Substitutions in a nanobody designed against phosphopantetheine adenylyltransferase

The target was bacterial phosphopantetheine adenylyltransferase.

Target sequence: MTTCVCPGSFDPLTLGHLDVIERCAALFEDVVVTVLHNPDKQGTFGADERVDLIERSVAHLDNVRAAAYANTLLVDVCRELGAPLVVKGLRGETDFSYETPMATMNRALSGLETVFIPGNPGMDHLSSSLIKQVAGLGGDVTGMVPEPVIGPLLERVGASR

Starting nanobody sequence, numbered sequentially along the chain: EVQLVESGGGVVQPGGSLRLSCAASGFTFSDYAMYWYRQAAGIERELIAAIAENGEAYYVDSVKGRFTISRDNSENTMYLQMNSLRAEDTGLYYCARIVEVELLGVFEDETIWGQGTLVTVSS

Structure prediction before any mutation:
Amino acid sequence: MTTCVCPGSFDPLTLGHLDVIERCAALFEDVVVTVLHNPDKQGTFGADERVDLIERSVAHLDNVRAAAYANTLLVDVCRELGAPLVVKGLRGETDFSYETPMATMNRALSGLETVFIPGNPGMDHLSSSLIKQVAGLGGDVTGMVPEPVIGPLLERVGASR
Amino acid sequence: EVQLVESGGGVVQPGGSLRLSCAASGFTFSDYAMYWYRQAAGIERELIAAIAENGEAYYVDSVKGRFTISRDNSENTMYLQMNSLRAEDTGLYYCARIVEVELLGVFEDETIWGQGTLVTVSS
């Protein structure tokens, strides 16, 4: 039974992200959701806040936890965690074309494997970037992010304007 | 090479209309949300409208009911129909693509901008 890593910024976590995490939880012994961030750039949520929101959103999953890493190579995160692979969702052919060179490089660097799971079609448009812009425009983000994320997101985009 | 080219700006009277276009190349246009920003003199660029890959549209309150964002994925083009224009709508209008990218295990947003098209609303 294997530990997998689900990497991203998760600023914030989306329902698209949660779908992938839930599917990984059914396939692997342990899942570590890793917040990979640049601490010199101010995101919408701080790294500790992102970890908290992830953990509240995955509380129904016994084998999932979250951790944050600042300016750390994915291959080094996976080595530290003893994880031989990462899982990423694919939302379209552009994702595949962009991700394949990175997956090849990571394998060459450390033997790290990358597994792609096709995203659910109804969630392909859910990106953290779009959702932040929608919330900032006053749009309804219900159905885009997990319930624990809604309040903090709406509060934060109002404060950041 | 990813490119965004805006067109359709000009001088109009208050109450007039303009239609802006954003021609995209160098990427699979249908896979990305697209955005319109505007910049008045002395002010930071502001987001005014967004359109998701699936065509859902979102607007800042000051333009709701007056502006309509749309996209034609077969022509790789986004549009902004601007009606009932006001003097406060004067500015440079930019289209943008915002995506999260991974660089060496660090994830951050990347914004690609067009050159901008000038809209002047004056009598």

All structures and binding effects described here were computed rather than measured.

In round 1, predicted binding affinity following Tyr32Ser/Ala33Leu/Tyr35Met/Glu53Ala turned out much lower. Binder Ser32 and Ala53 gave up their predecessors' packing against target Thr94 and His125, respectively. Leu33 still met target Leu130, but Met35 reached only target Gln133, whereas the tyrosine ring had covered both. Hydrogen bonds to target Thr94 and Ser9 were also lost elsewhere. No single substitution could be blamed, and the starting design remained the running best.

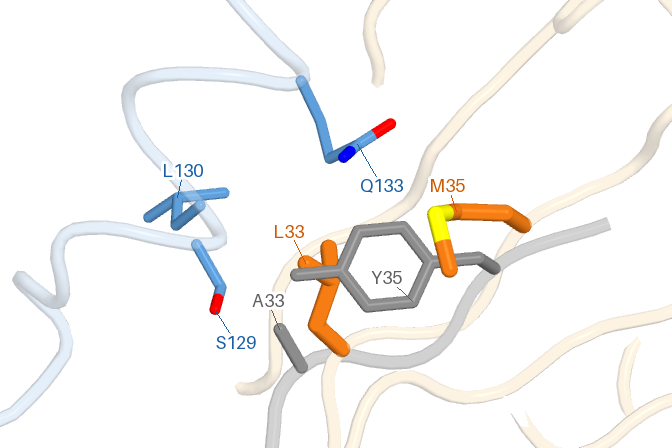
Tyr35Met and Ala33Leu are shown with target Ser129, Leu130 and Gln133, with old side chains in gray, new ones in orange and target residues in blue. Here and below, any dashes link polar atoms that lie close in one sampled model; only those that persist from model to model count as bonds in the text.

Round 2 tested Tyr35Leu/Asn54Leu/Gly105Val/Asp109Trp, and the computed result was far poorer binding. The nanobody adopted a different pose, with its Val105 against target Glu99. Binder Asp109 had made a hydrogen bond to target Ser129 and a salt bridge to target Lys132, and the bulky, uncharged tryptophan replaced neither. Leu35 lost the packing against target Leu130 and Gln133, and Leu54 left target His125. The set was dropped.

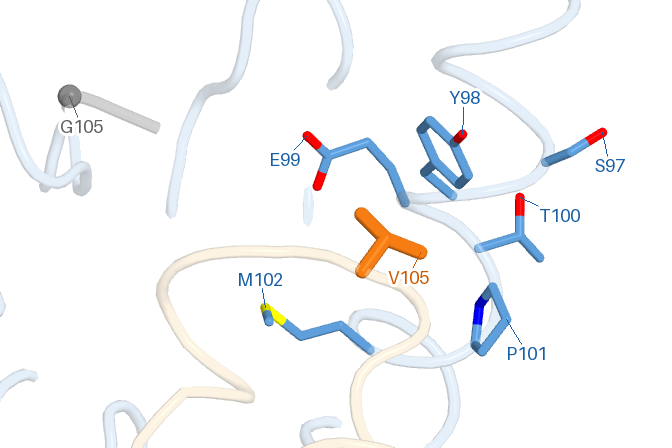
Gly105Val is shown with target residues Ser97 to Met102, with the old binder superimposed on the new pose.

In the model, Tyr59Leu in round 3 appeared to leave the nanobody no better or worse at binding. Either side chain only grazed target Leu137, suggesting that this CDR2 position contributed little to the interface. Tyr59 was retained.

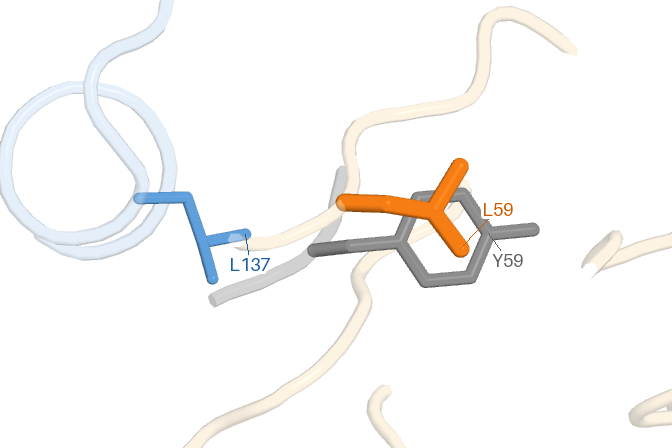
Tyr59Leu is shown beside target Leu137.

Expected affinity after Tyr32Trp/Tyr35His/Tyr59Ala/Glu102Asp in round 4 was much lower. The variant could not be placed reliably on the target, so its contacts were unknown. Binder Glu102 had formed a salt bridge with target Lys88, which a shorter aspartate might struggle to reach, and Tyr35 had offered target Leu130 and Gln133 a broader ring than histidine could. Either change may have contributed, and the running best stood.

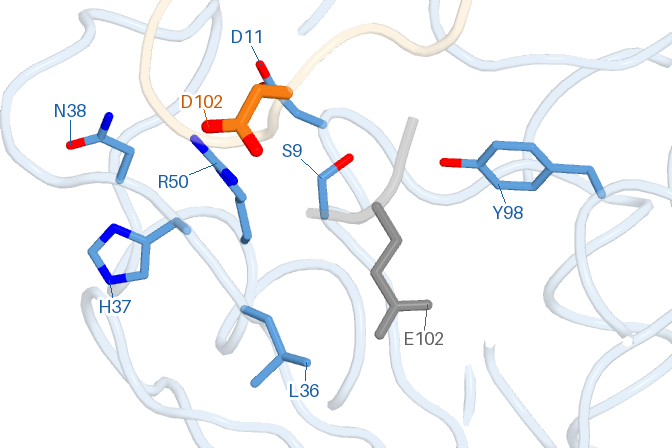
Glu102Asp is shown with target residues including Ser9, Leu36, Asn38 and Tyr98, with the variant superimposed on the earlier design's pose.

For Asn54Asp/Phe107Tyr in round 5, the prediction was poorer binding. Binder Tyr107 lay against target Pro7, Gly8, Ser9 and Leu36, as phenylalanine had, whereas Asp54 kept only a glancing contact with target His125. New packing between binder Ile98 and target Ser129 evidently did not compensate, and the pair was not kept.

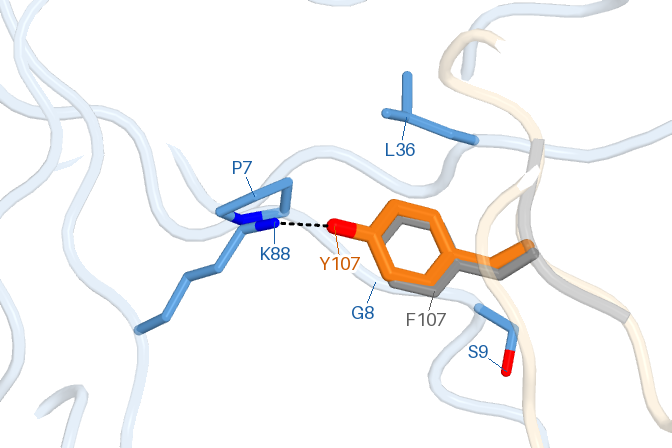
Phe107Tyr is shown with target Pro7, Gly8, Ser9, Leu36 and Lys88.

Modelled alone in round 6, Phe107Tyr appeared to leave binding about the same. The ring preserved its packing, and the tyrosine added a hydrogen bond to target Lys88 without clear benefit, perhaps because burying a hydroxyl costs its bonds to water. This pointed to Asn54Asp as the likely liability in round 5. The running best did not change.

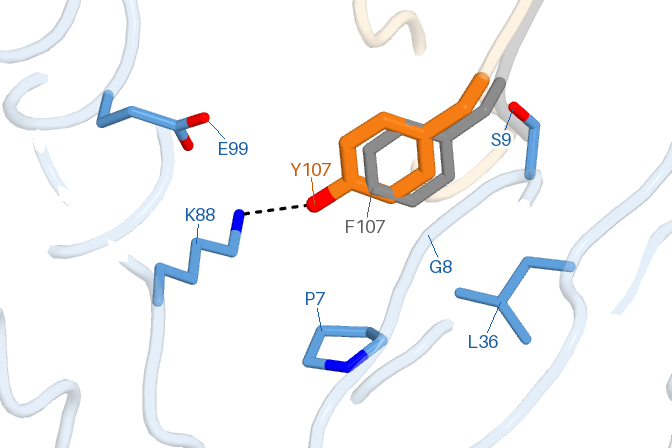
Phe107Tyr is shown with target Pro7, Gly8, Ser9, Leu36, Lys88 and Glu99.

In round 7, predicted affinity following Thr28Arg was essentially unchanged. This CDR1 position exchanged a hydrogen bond to target Thr94 for a salt bridge to target Glu93. The two polar interactions seemed to be of similar value, and threonine stayed.

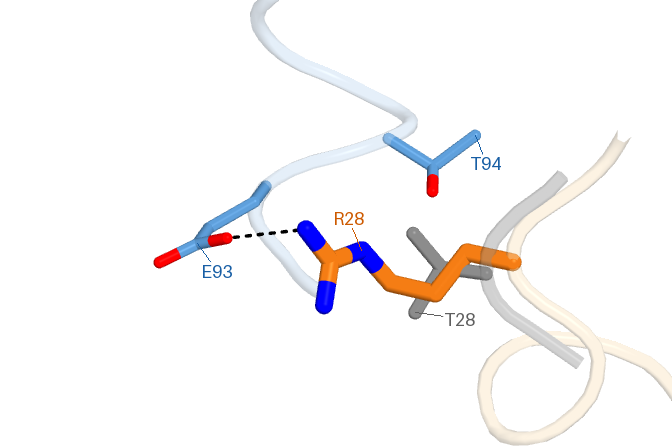
Thr28Arg is shown beside target Glu93 and Thr94.

The computed outcome of Asn54Gln/Phe107Gln in round 8 was far poorer binding. No dependable pose emerged, and the variant was set aside. Phenylalanine and tyrosine at binder position 107 had both rested on target Pro7, Gly8, Ser9 and Leu36. A flexible, polar glutamine plausibly made a poor substitute for a flat ring there, although its effect was not separated from that of Asn54Gln.

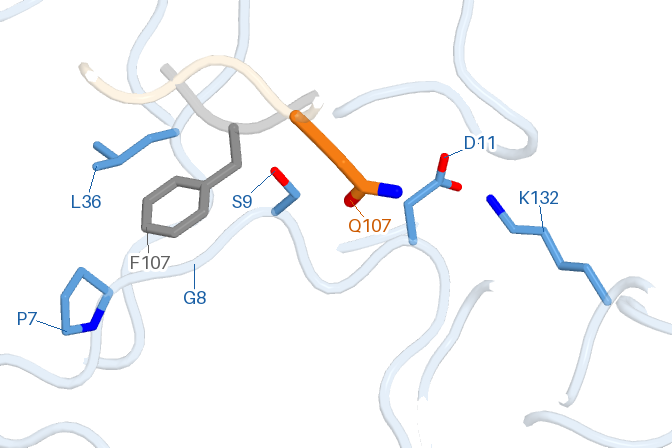
Phe107Gln is shown with target Pro7, Gly8, Ser9, Asp11, Leu36 and Lys132.

In round 9, Ala52Leu/Tyr58Asn/Ile98Asp/Glu100Met left the modelled nanobody much worse at binding. Its placement was uncertain, so only the former contacts offered clues. Binder Tyr58 had covered the hydrophobic target residues Val134 and Met144, Ile98 had leaned on target Gln133, and Glu100 had hydrogen-bonded to target Ser9. The set put polar groups where packing had been and a nonpolar one where a hydrogen bond had been, while Leu52 may have crowded target His125 and Leu130. It was discarded.

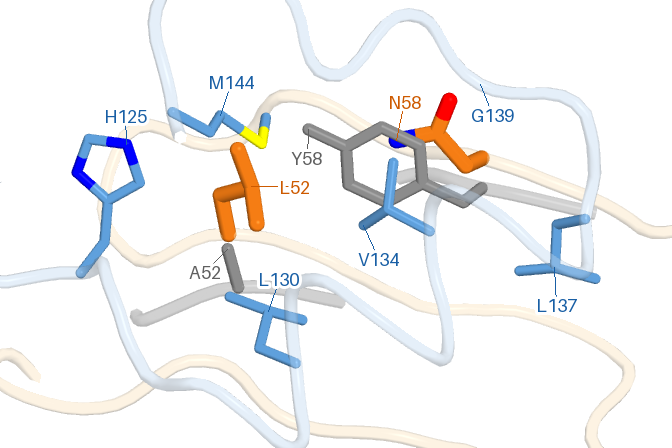
Tyr58Asn and Ala52Leu are shown with target residues including His125, Leu130, Val134 and Met144.

Predicted affinity following Tyr35Ala/Glu53Ser in round 10 turned out much lower. Binder Ala35 no longer reached target Leu130 or Gln133, and Ser53 only brushed target His125. The pose shifted, and hydrogen bonds to target Thr94, Ser9 and Tyr98 disappeared. Every variant lacking Tyr35 had fared badly, suggesting that its ring helped seat the nanobody, though it was never replaced alone. The starting design was still the running best.

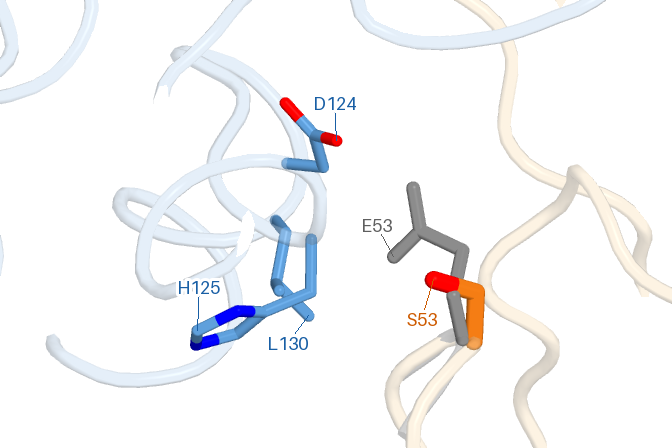
Glu53Ser is shown with target Asp124, His125 and Leu130.

Round 11 tested Glu53Asn, and the prediction was improved binding. Both side chains packed against target His125, but the neutral amide may have relieved repulsion from the neighboring target Asp124. Elsewhere, binder Val60 gained contact with target Leu137, while Thr28, Asp31 and Tyr32 lost contacts with target Thr94, so the contacts alone did not explain the gain. This variant became the running best.

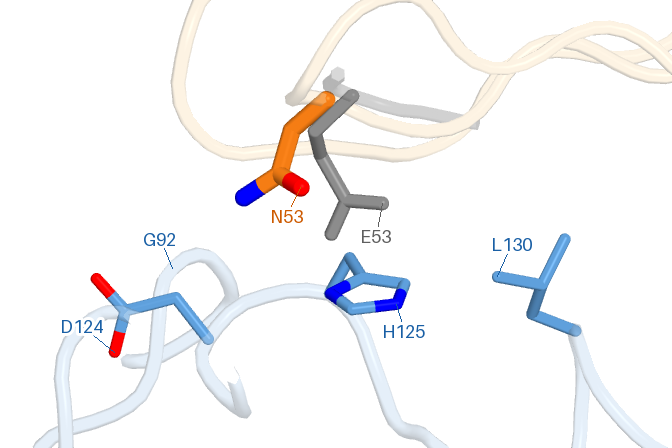
Glu53Asn is shown with target Gly92, Asp124, His125 and Leu130.

In the model, Tyr58Phe/Val106His in round 12 appeared to make the nanobody better at binding. Binder Phe58 stayed on target Val134 and Met144, a nonpolar patch with no evident need for a hydroxyl. His106 kept valine's contacts with target His37 and Asn38 but not Asn71. Nearby in CDR3, Leu104 gained packing against target Leu73, and Gly105 formed a backbone-to-backbone hydrogen bond with target Thr72. The benefit could not be assigned to either substitution, and both entered the running best.

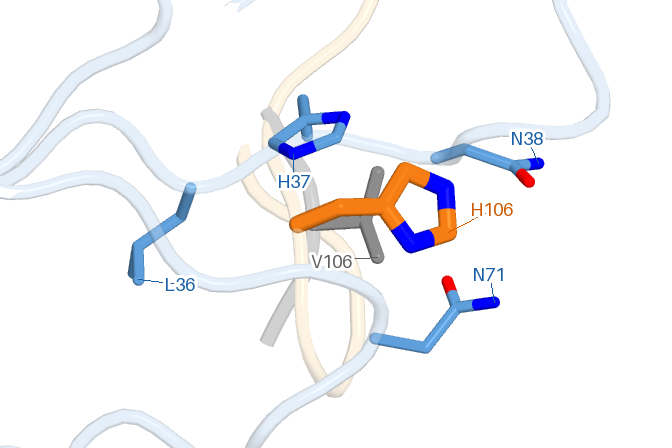
Val106His is shown with target Leu36, His37, Asn38 and Asn71.

Computed affinity after Tyr32Asp in round 13 was about the same. In this background, neither residue at binder position 32 held a lasting contact with the target. The adjacent Asp31 gained packing against target Thr94 and hydrogen bonds to the backbone of target Glu93 and Thr94, but these brought no clear advantage. Tyr32 was kept.

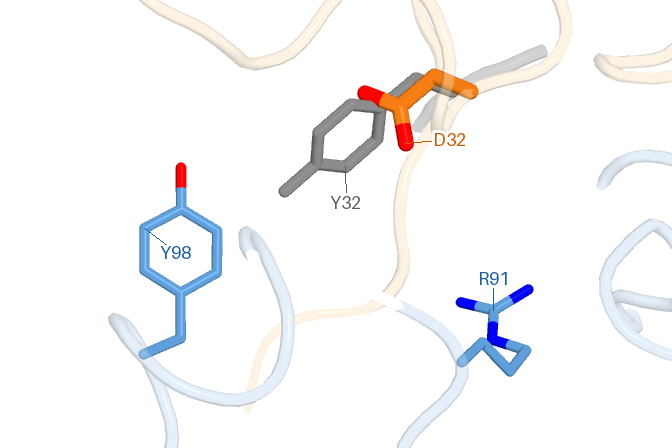
Tyr32Asp is shown with target Arg91 and Tyr98.

For Asp31Ser/Glu102Tyr/His106Val/Phe107Tyr in round 14, the predicted result was improved binding. Binder Glu102 had paired with target Lys88 but also sat close to the like charge of target Glu99. Tyr102 gave up both, kept the packing against target Met102, and added packing against target Leu74 with a hydrogen bond to that residue's backbone. A backbone hydrogen bond to target Tyr98 also formed. A neutral ring may have suited this partly hydrophobic site better, although the substitution was not tested alone.

In the same variant, binder Ser31 hydrogen-bonded to target Thr94, the restored Val106 regained target Asn71, and Tyr107 kept phenylalanine's contacts, including a backbone hydrogen bond with target Leu36. The contacts that binder Leu104 and Gly105 had gained in round 12 were lost. All four substitutions were carried into the running best.

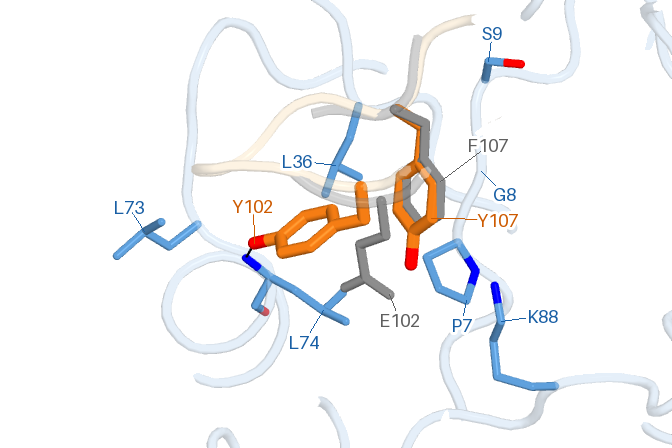
Phe107Tyr and Glu102Tyr are shown with target Pro7, Gly8, Ser9, Leu36, Leu73, Leu74 and Lys88.

In round 15, Asn53Asp appeared to leave the modelled nanobody worse at binding. Packing against target His125 persisted, and the two side chains are nearly identical in shape, so charge was the likelier cause. With target Asp124 and Glu93 nearby, repulsion would explain why both aspartate and glutamate ranked below asparagine. Asn53 was retained.

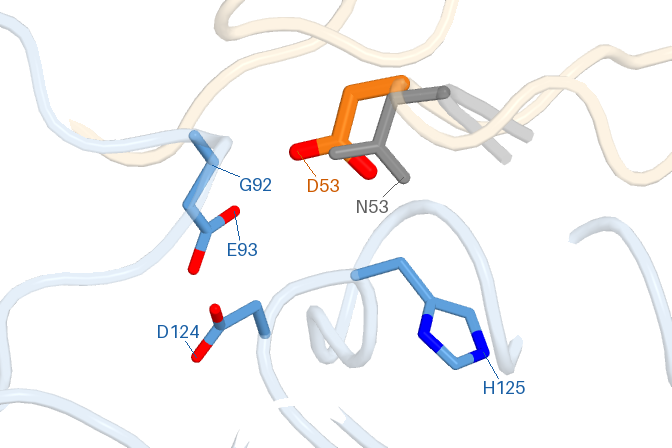
Asn53Asp is shown with target Gly92, Glu93, Asp124 and His125.

The best design overall was that of round 14, which differed from the start by Asp31Ser/Glu53Asn/Tyr58Phe/Glu102Tyr/Phe107Tyr. It was predicted to bind far better than the starting nanobody, and its interface was modelled with confidence.

Final nanobody sequence: EVQLVESGGGVVQPGGSLRLSCAASGFTFSSYAMYWYRQAAGIERELIAAIANNGEAFYVDSVKGRFTISRDNSENTMYLQMNSLRAEDTGLYYCARIVEVYLLGVYEDETIWGQGTLVTVSS

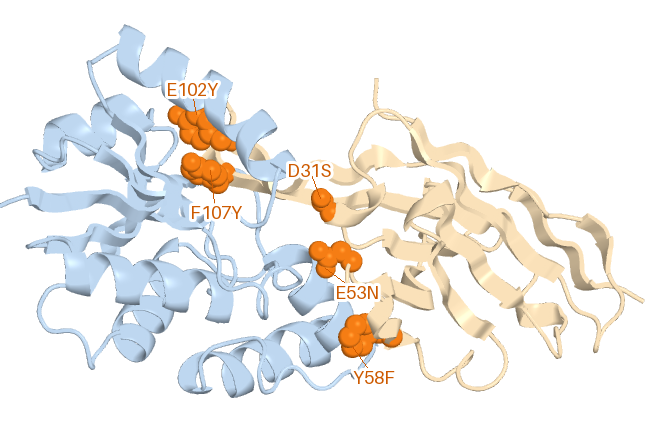
The whole final complex is shown with the target in pale blue, the binder in pale orange and the side chains that differ from the start as orange spheres.

Taken together, the predictions favored aromatic side chains at four binder positions. These were Tyr35 against target Leu130 and Gln133, Phe58 against target Val134 and Met144, Tyr102 against target Leu74 and Met102, and either phenylalanine or tyrosine at 107 against target Pro7, Gly8, Ser9 and Leu36. Support for these rings came mostly from combined substitutions. The clearest single-position preference was for neutral asparagine at binder position 53, beside target His125, with indirect evidence for the same at 54. The best design also kept acidic CDR3 residues where they had polar or positive partners: Glu100 with target Ser9, Glu108 with target Lys41, and Asp109 with target Ser129 and Lys132.

Binder positions 28, 32 and 59 tolerated the single substitutions tried, and both valine and histidine at 106 appeared in improved designs. The predictions disfavored negative charge facing target Asp124 and His125, along with combinations that replaced Tyr35, removed the ring at 58 or 107, or took the acidic group from Glu100 or Asp109.